The site on this target is a chemical patchwork. Acidic side chains such as Glu36, Asp69 and Asp82 invite positive charge and hydrogen bonds, while Leu8, Trp54, Phe66 and Val84 offer greasy or aromatic surface. A binder has to satisfy both without pressing the wrong group against either. Which of its side chains matter most, and which can change?

The target is the endoribonuclease YbeY, a bacterial protein involved in ribosomal RNA maturation. The binder is an antibody Fv, with a heavy chain (HC) and a light chain (LC). Structures and rankings here all come from computation; no binding has been measured. Residues are numbered sequentially along each chain. Each edit is tried on the baseline, the best design so far.

Target sequence: MLELDLQLATEAPAPSEAQFREWCALALRQRTADSELTIRLVDEPEGRELNHTWRQKDYATNVLSFPADVPDELLDIPLLGDLVICVEVVEREAKEQGKELEAHWAHLVIHGCLHLLGYDHIDDDEAEEMETLEQTLLAELGHPDPYADDDAQKHSTVTIKDSE

Starting design, the first baseline: VH: EVQLVQSGRGLVRPGGSLRLSCAASGFTFSNYLMSWVRQGPGMGLEWVSTISASGGKTYYVDSVKGRFTISRDNSKDTLFLHMTSLRAEDTAVYYCAKHRGGGNSFDAMISWGQGTLVTVSS VL: DIVMTQSPSTLSASVGDRVTITCRASQSVSFLLAWYQQKPGKAPKLLMYKVFFWGTGVPSRFSGSGSGTEFTLTISSLQTDDFATYYCQKTNSAPLTFGPGTKVEIK

Predicted starting complex, target first:
């Protein structure tokens, strides 16, 4: 079971909670354990502050992932975490890339969830596996392949993970 | 609805023993870390102990090690704190708490019991 | 062991005031910091987790910031319901130490 908490820290228009729940449920459908996930929607000033604080980058990014904190000796259980999404960046990216806004939202939410599950874009083999899964899930929603125009349109997603 | 219902309230002499219980409902108890937190009269919150979802790993604040034992019965959705060799400074309201996040996450304590007063005095 | 401190220990404020409470850790706890609100005779309530996420039902006038060793809880416009004691807590590892608390009183 998924418990989703959608936190609206901005007044900018965003998809409905029902849409976020659908996208998260789709990305997490192979998961058997009960899960709690928070998605916080922020404006660009907050998004820039968070990205600066946690990645030392002076710009807002589309999605920040905050994985669950687990003692190393207990890591055999797959856990989620939480996401921060900057609404203005999502809107700007959709316009700049010529994508339908709802399709871009769905993609970024699914992408963030897959990062929380431990997928990564570090090397070409990992990127291909993750992107193929993203294409499959988006097709089930009726959305086009987000990578059709190729490698130059990859998303800027960051995971914040703290090793003690 | 998540509920943590505490029982056991006690007046105990120094050196005595007491067992606190916390009955859980509204969530899959065996999937979550559970903790005890206490608050002495006029004092702040003090973390006391945490137990893993399976019960296989336990953590304690130094001042209670060797005297307190945290345990859980996942078949009865119940958390326990067994206290021995009690001292006056153990006088406090004791809260049980459920951690957020599921699994064995140290994430914040999202749900709290109502508290149980334990008084240790001669 | 990581020592948690809070400042101020007591704060007097009026309805409508902007209130800021600081929590410091003696070593980095990264973003693994929670805030709790407690009213007299009641159990604590989770206010913020991982610095800036809201607990359940927490109004948007509450915000958190900081990282590493210094963290701030801000109430943008104090309401009567906000007169309480506030505790920070590190959640990076056991011991899950609380700060000593900040009491917010009516002026």
């Amino acid at each position: 079971m998924l418990e989703l908490d959608l936190q609206l820290a901005t007044e900018a228009p965003a998809p409905s909670e029902a849409q976020f729940r659908e996208w998260c449920a789709l990305a997490l459908r192979q998961r058997t354990a009960d899960s709690e996930l928070t998605i916080r929607l922020v404006d660009e000033p907050e998004g820039r502050e968070l990205n600066h604080t946690w990645r030392q980058k002076d710009y807002a990014t589309n999605v920040l992932s905050f994985p669950a904190d687990v003692p190393d000796e207990l890591l055999d259980i797959p856990l989620l975490g939480d996401l921060v999404i900057c609404v203005e960046v999502v809107e700007r990216e959709a316009k700049e890339q010529g994508k339908e806004l709802e399709a871009h939202w769905a993609h970024l939410v699914i992408h963030g969830c897959l990062h929380l599950l431990g997928y990564d874009h570090i090397d070409d083999d990992e990127a291909e596996e993750m992107e193929t899964l993203e294409q499959t899930l988006l097709a089930e929603l009726g959305h086009p392949d987000p990578y059709a125009d190729d490698d130059a349109q990859k998303h800027s997603t960051v995971t914040i993970k703290d090793s003690e | 609805e998540v509920q943590l219902v505490q029982s056991g309230r006690g007046l105990v002499r120094p050196g005595g023993s007491l067992r606190l219980s916390c009955a859980a409902s509204g969530f899959t108890f065996s999937n979550y870390l559970m903790s005890w937190v206490r608050q002495g009269p006029g004092m702040g919150l003090e973390w006391v102990s945490t137990i893993s979802a399976s019960g296989g790993k336990t953590y304690y604040v130094d001042s209670v090690k060797g005297r307190f034992t945290i345990s859980r019965d996942n078949s009865k959705d119940t958390l326990f704190l067994h206290m021995t060799s009690l001292r006056a400074e153990d006088t406090a309201v004791y809260y049980c708490a459920k951690h957020r996040g599921g699994g064995n996450s140290f994430d914040a304590m999202i749900s709290w019991g109502q508290g149980t007063l334990v008084t240790v005095s001669s | 062991d990581i020592v948690m401190t809070q400042s101020p220990s007591t704060l007097s404020a009026s309805v409508g005031d902007r209130v800021t409470i600081t929590c410091r850790a003696s070593q980095s706890v990264s973003f693994l910091l929670a805030w709790y609100q407690q009213k007299p005779g009641k159990a604590p309530k989770l206010l913020m987790y991982k610095v800036f996420f809201w607990g359940t039902g927490v109004p948007s006038r509450f915000s958190g910031s900081g990282s590493g060793t210094e963290f701030t809880l801000t109430i943008s416009s104090l309401q009567t319901d906000d007169f309480a004691t506030y505790y920070c807590q590190k959640t990076n590892s056991a011991p899950l130490t609380f700060g000593p608390g900040t009491k917010v009183e009516i002026k």

### Tyrosine at LC Trp54

LC Trp54 sits in CDR-L2, against the target's edge at Gln7 to Ala9. What happens if LC p.Trp54Tyr keeps an aromatic ring but makes it smaller?

The design ranks lower, and the baseline stays. The tryptophan packs against target Gln7, Leu8, Ala9 and Arg40, while its backbone hydrogen-bonds to Gln7. The tyrosine keeps that backbone bond but packs only on Arg40. Its smaller ring probably covers too little of this surface. A contact between LC Leu32 and target Asp69 also disappears.

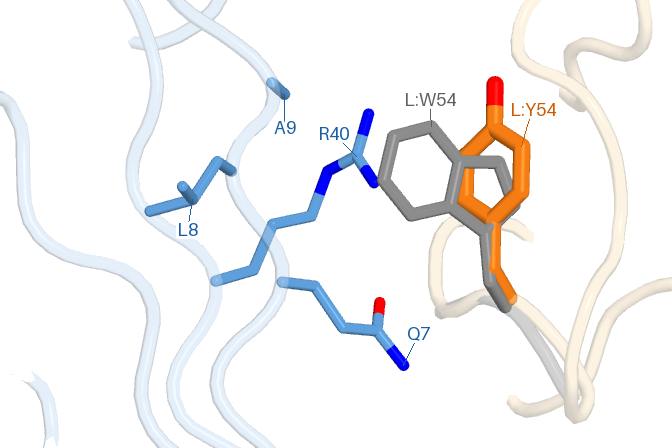
Close-up of LC p.Trp54Tyr with target Gln7, Leu8, Ala9 and Arg40, showing the old side chain in gray, the new one in orange and the target's residues in blue. Dashes in these pictures mark polar contacts in a single prediction; the description keeps to bonds found in a majority of the models.

### Tyrosine at HC Arg100

HC Arg100, in CDR-H3, faces target Thr38 and Asp82. Can HC p.Arg100Tyr do the same job with a neutral, aromatic side chain?

By the score, the edit is inferior, so the arginine stays. Arginine hydrogen-bonds to Thr38 and forms a salt bridge with Asp82; tyrosine keeps only the hydrogen bond. Losing the positive charge opposite an aspartate is a likely reason. Some contacts elsewhere go too, including a hydrogen bond from HC Tyr59 to target Glu73, so the salt bridge may not be the whole story.

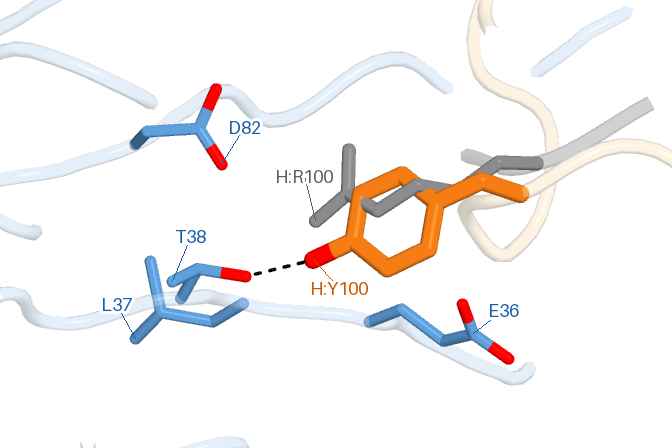
Close-up of HC p.Arg100Tyr with target Glu36, Leu37, Thr38 and Asp82.

### Tryptophan at LC Phe52

LC Phe52, in CDR-L2, lies over target Leu50, Trp54 and Phe66. Does LC p.Phe52Trp, with its larger aromatic side chain, gain anything there?

It ranks about level with the baseline and isn't carried forward. Both residues pack on Leu50 and Phe66, and both keep a backbone hydrogen bond to Arg40. The tryptophan trades contact with target Trp54 for contact with Thr53. One large aromatic group seems able to stand in for the other here.

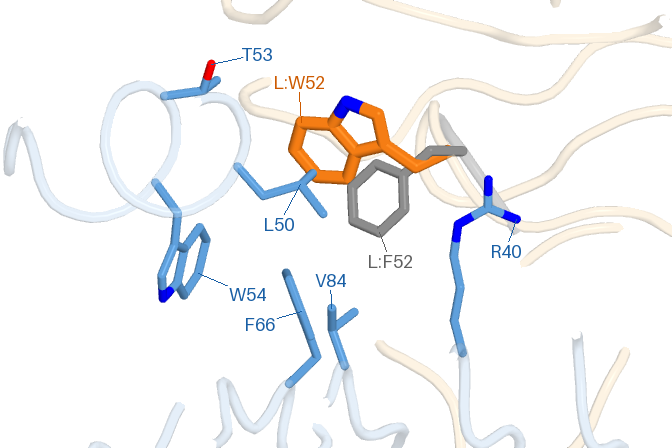
Close-up of LC p.Phe52Trp with target Arg40, Leu50, Thr53, Trp54, Phe66 and Val84.

### Asparagine at HC Ser105

HC Ser105, in CDR-H3, lies near target Asp69 and Leu79 but makes only marginal contact. Would HC p.Ser105Asn, longer and still polar, change the ranking?

The edited design is more likely to bind, by the model, and becomes the baseline. Yet the new side chain makes only slight contact with Asp69, and two contacts elsewhere are lost: HC Tyr59 with Glu73, and HC Asn104 with Leu74. The listed contacts don't explain the gain.

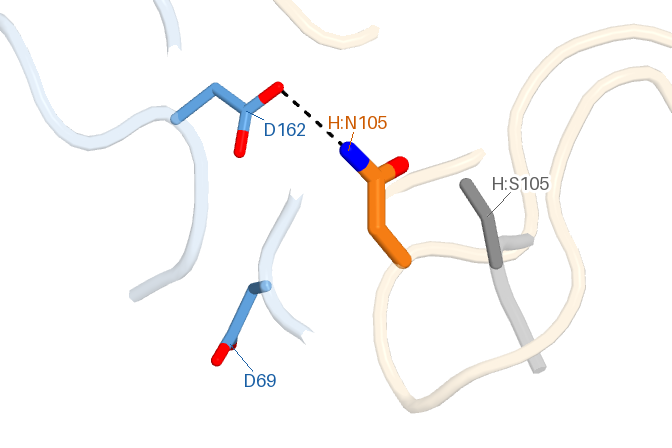
Close-up of HC p.Ser105Asn with target Asp69 and Asp162, the old binder laid onto the new pose.

### Tyrosine at LC Trp54, with HC Asn105 in place

The baseline now carries HC Asn105. Does LC p.Trp54Tyr fare any differently against it?

This time the design ranks far lower, and LC Trp54 remains. In this baseline the tryptophan packs on target Gln7, Leu8 and Ala9. The tyrosine holds Gln7 and touches Arg40, but again loses Leu8 and Ala9, while the backbone bond to Gln7 persists. The same inference fits: the smaller side chain gives up useful contact surface.

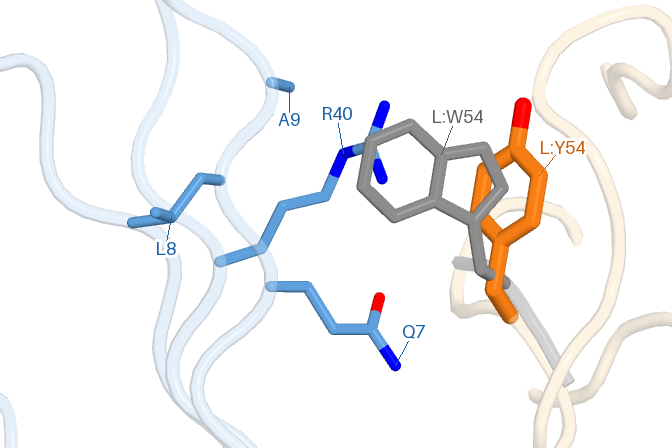
Close-up of LC p.Trp54Tyr on the baseline with HC Asn105, with target Gln7, Leu8, Ala9 and Arg40.

### Proline at LC Tyr49

LC Tyr49 is a framework residue, yet it hydrogen-bonds to target Thr38. What does LC p.Tyr49Pro do to that position?

It is predicted to weaken binding by a large margin, and the tyrosine stays. The model doesn't place the proline reliably, so its contacts can't be read. Still, proline has neither an aromatic ring nor a polar side-chain group, so it can't replace what tyrosine offers Thr38.

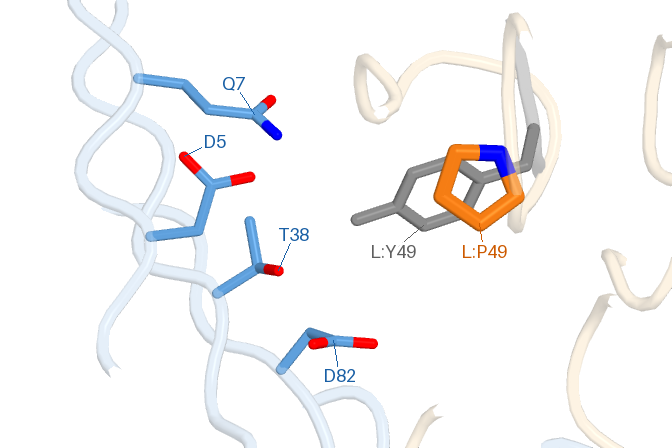
Close-up of LC p.Tyr49Pro with target Asp5, Gln7, Thr38 and Asp82.

### Asparagine at HC Arg100

HC Arg100 now packs on target Leu79 as well as pairing with Asp82. Could HC p.Arg100Asn, shorter and uncharged but still polar, be enough?

It ranks far lower than the baseline and is dropped. The salt bridge to Asp82 is gone, and the asparagine makes only a faint contact with Leu79. As with tyrosine at this position, the loss of positive charge beside an aspartate is a plausible cause.

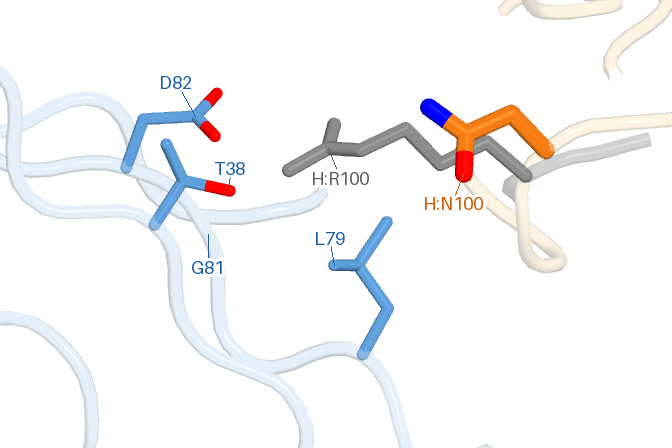
Close-up of HC p.Arg100Asn with target Thr38, Leu79, Gly81 and Asp82.

### Threonine at LC Trp54

Back in CDR-L2, LC p.Trp54Thr replaces the large ring with a small side chain that can hydrogen-bond. Is a polar contact a fair exchange?

By the score, the design is far inferior, and the tryptophan stays. Threonine does hydrogen-bond to target Gln7 through its side chain, and the backbone bond remains, but the packing on Gln7, Leu8 and Ala9 vanishes. New contacts appear elsewhere, including LC Phe53 on Leu83, without rescuing the ranking. Lost bulk is again the likeliest reason.

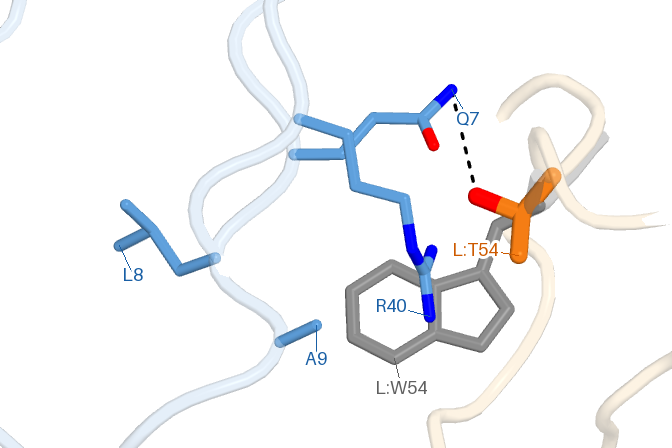
Close-up of LC p.Trp54Thr with target Gln7, Leu8, Ala9 and Arg40.

### Asparagine at LC Phe53

LC Phe53, also in CDR-L2, packs on target Thr38, Arg40, Asp82 and Val84. With polar and charged neighbors among these, might LC p.Phe53Asn suit the spot?

The model makes this design much less likely to bind, so the phenylalanine is kept. No reliable placement is available for the asparagine, which limits the reading. A small polar side chain can't reproduce the broad aromatic surface that phenylalanine spreads across these four residues, and that probably matters.

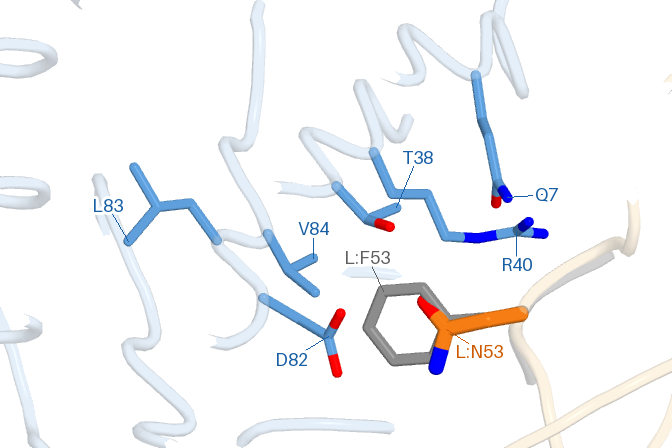
Close-up of LC p.Phe53Asn with target Gln7, Thr38, Arg40, Asp82, Leu83 and Val84.

### Valine at LC Phe53

If greasiness is what counts at this position, LC p.Phe53Val should keep some of it in a smaller form. Is that sufficient?

It isn't, by the score: the design ranks far below the baseline, which stands. Valine makes only weak contact with target Gln7, Thr38 and Arg40, and the packing on Asp82 and Val84 is lost. Its smaller size is a reasonable explanation. The whole pose also shifts, however, so the effect can't be pinned on this side chain alone.

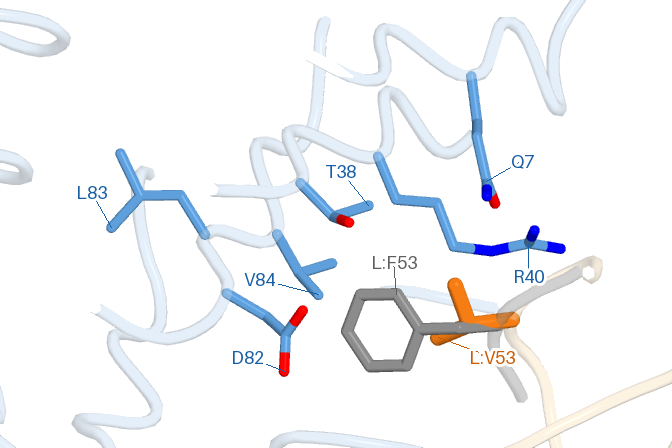
Close-up of LC p.Phe53Val with target Gln7, Thr38, Arg40, Asp82, Leu83 and Val84.

### Aspartate at HC Gly103

HC Gly103, in CDR-H3, lies close to target Pro71 and Leu74 with little real contact. Does HC p.Gly103Asp make use of the space?

The ranking hardly moves, and the glycine is retained. The aspartate now packs on Leu74, and neighboring HC Asn104 packs on Asp69. These extra contacts bring no predicted benefit, and nothing in them shows why.

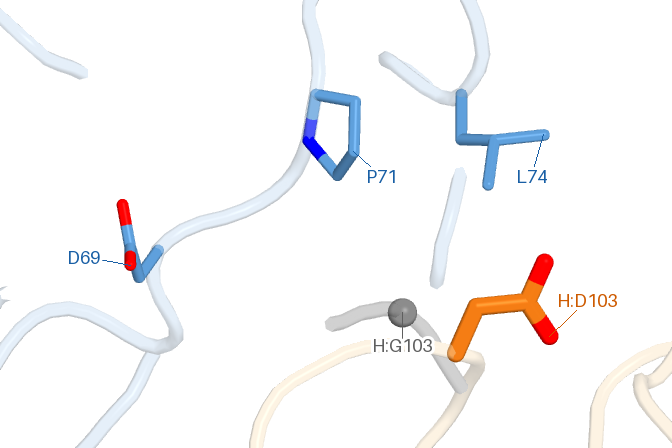
Close-up of HC p.Gly103Asp with target Asp69, Pro71 and Leu74.

### Tryptophan at LC Tyr49

LC p.Tyr49Trp keeps an aromatic side chain at this framework position but enlarges it. Does the hydrogen bond to target Thr38 have to survive?

Apparently not: the design scores on a par with the baseline, though tyrosine is kept. The hydrogen bond is lost, while the tryptophan packs on Thr38 and Asp82. Wider aromatic contact may compensate for the missing bond, an option proline lacks.

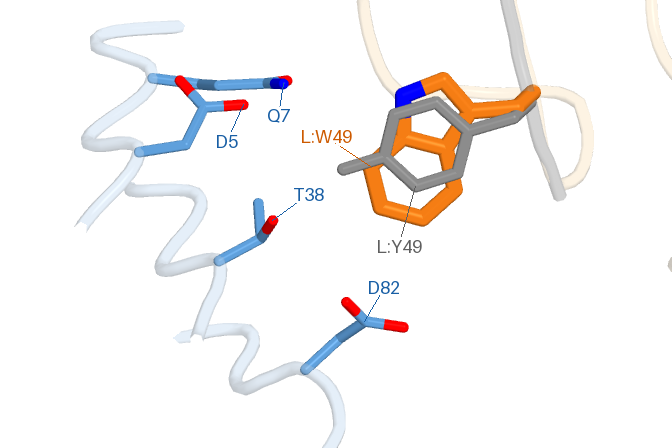
Close-up of LC p.Tyr49Trp with target Asp5, Gln7, Thr38 and Asp82.

### Leucine at LC Phe31

LC Phe31, in CDR-L1, reaches target Trp54 and the tail residues Ile160, Lys161 and Asp162. What if LC p.Phe31Leu swaps the ring for a smaller greasy side chain?

The edit is predicted to strengthen binding and joins the baseline. Leucine keeps its packing on Trp54, adds Thr53, and gives up all three tail contacts. It remains hydrophobic, which suits Trp54, but a shorter contact list doesn't explain an improvement.

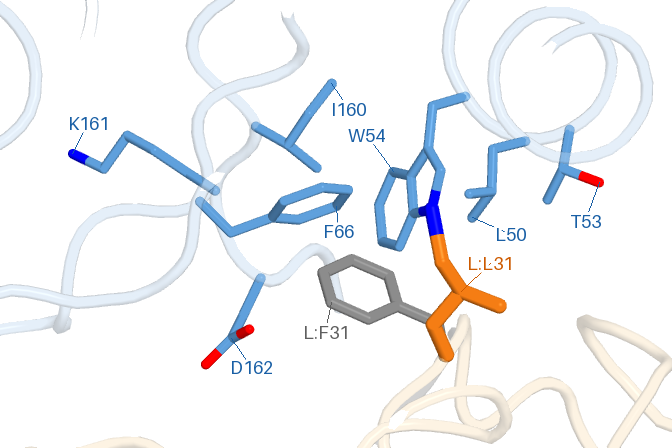
Close-up of LC p.Phe31Leu with target Leu50, Thr53, Trp54, Phe66, Ile160, Lys161 and Asp162.

### Aspartate at HC Asn104

HC Asn104, in CDR-H3, packs on target Asp69 and Pro71 and shares a backbone-to-backbone hydrogen bond with Asp69. How does HC p.Asn104Asp, which adds a negative charge, fare?

It ranks higher and becomes the baseline. The aspartate itself makes no steady contact with the target, perhaps because its charge is repelled by Asp69. Meanwhile, the side chain of HC Asn105 gains a hydrogen bond to the backbone of Ala68. That may contribute to the gain, but no variant separates it from the edit.

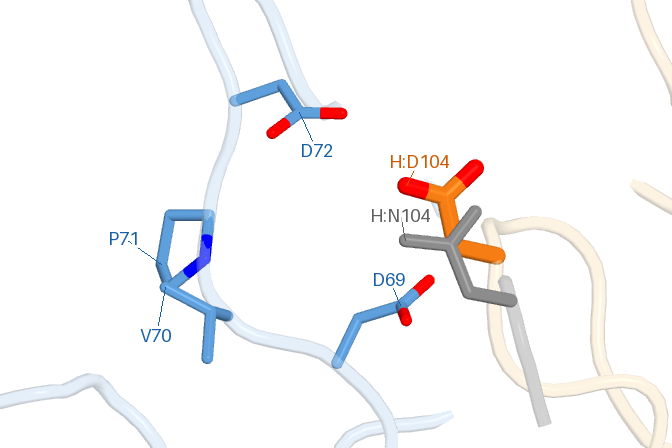
Close-up of HC p.Asn104Asp with target Asp69, Val70, Pro71 and Asp72.

### The best design

The overall best design carries HC p.Ser105Asn, LC p.Phe31Leu and HC p.Asn104Asp. It ranks far higher than the starting design, and the model is confident of its predicted interface. Whether it really binds is unknown.

Final design: VH: EVQLVQSGRGLVRPGGSLRLSCAASGFTFSNYLMSWVRQGPGMGLEWVSTISASGGKTYYVDSVKGRFTISRDNSKDTLFLHMTSLRAEDTAVYYCAKHRGGGDNFDAMISWGQGTLVTVSS VL: DIVMTQSPSTLSASVGDRVTITCRASQSVSLLLAWYQQKPGKAPKLLMYKVFFWGTGVPSRFSGSGSGTEFTLTISSLQTDDFATYYCQKTNSAPLTFGPGTKVEIK

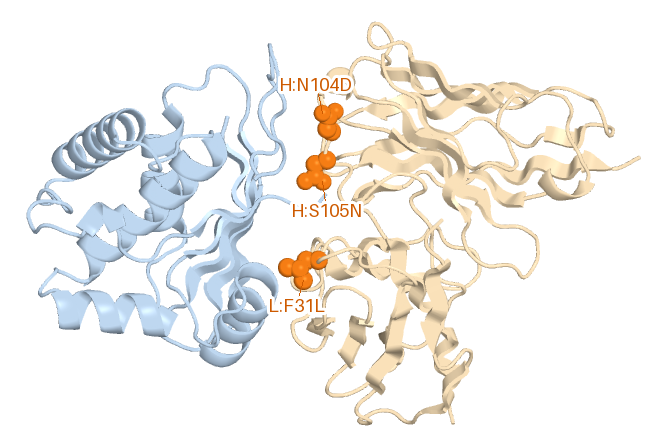
The whole final complex, with the target in pale blue, the binder in pale orange and the side chains that differ from the start as orange spheres.

### What this target wants from a binder

The predictions favor a light chain that lays large side chains across the target's strands. LC 54 wants tryptophan: tyrosine and threonine both lose packing on Leu8 and Ala9, even when hydrogen bonds to Gln7 remain. LC 53 wants phenylalanine, since neither asparagine nor valine replaces it, though the shifted pose clouds the valine result. LC 52 accepts phenylalanine or tryptophan, and LC 49 accepts tyrosine or tryptophan but not proline. At LC 31, leucine is preferred to phenylalanine beside target Trp54, for reasons the contacts leave open.

On the heavy chain, HC 100 favors arginine, whose positive charge answers Asp82; neutral tyrosine and asparagine both rank lower. Asparagine at HC 105 and aspartate at HC 104 are also favored. In the final model, HC Asn105 hydrogen-bonds to the Ala68 backbone and to Asp162, but how much those bonds contribute is unsettled. HC 103 gains nothing from aspartate.

What to avoid, then, is shrinking the aromatic residues at LC 53 and LC 54, or removing the positive charge at HC 100. Nor is a longer list of contacts a reliable guide: some edits add contacts without ranking higher, and others rank higher while losing them.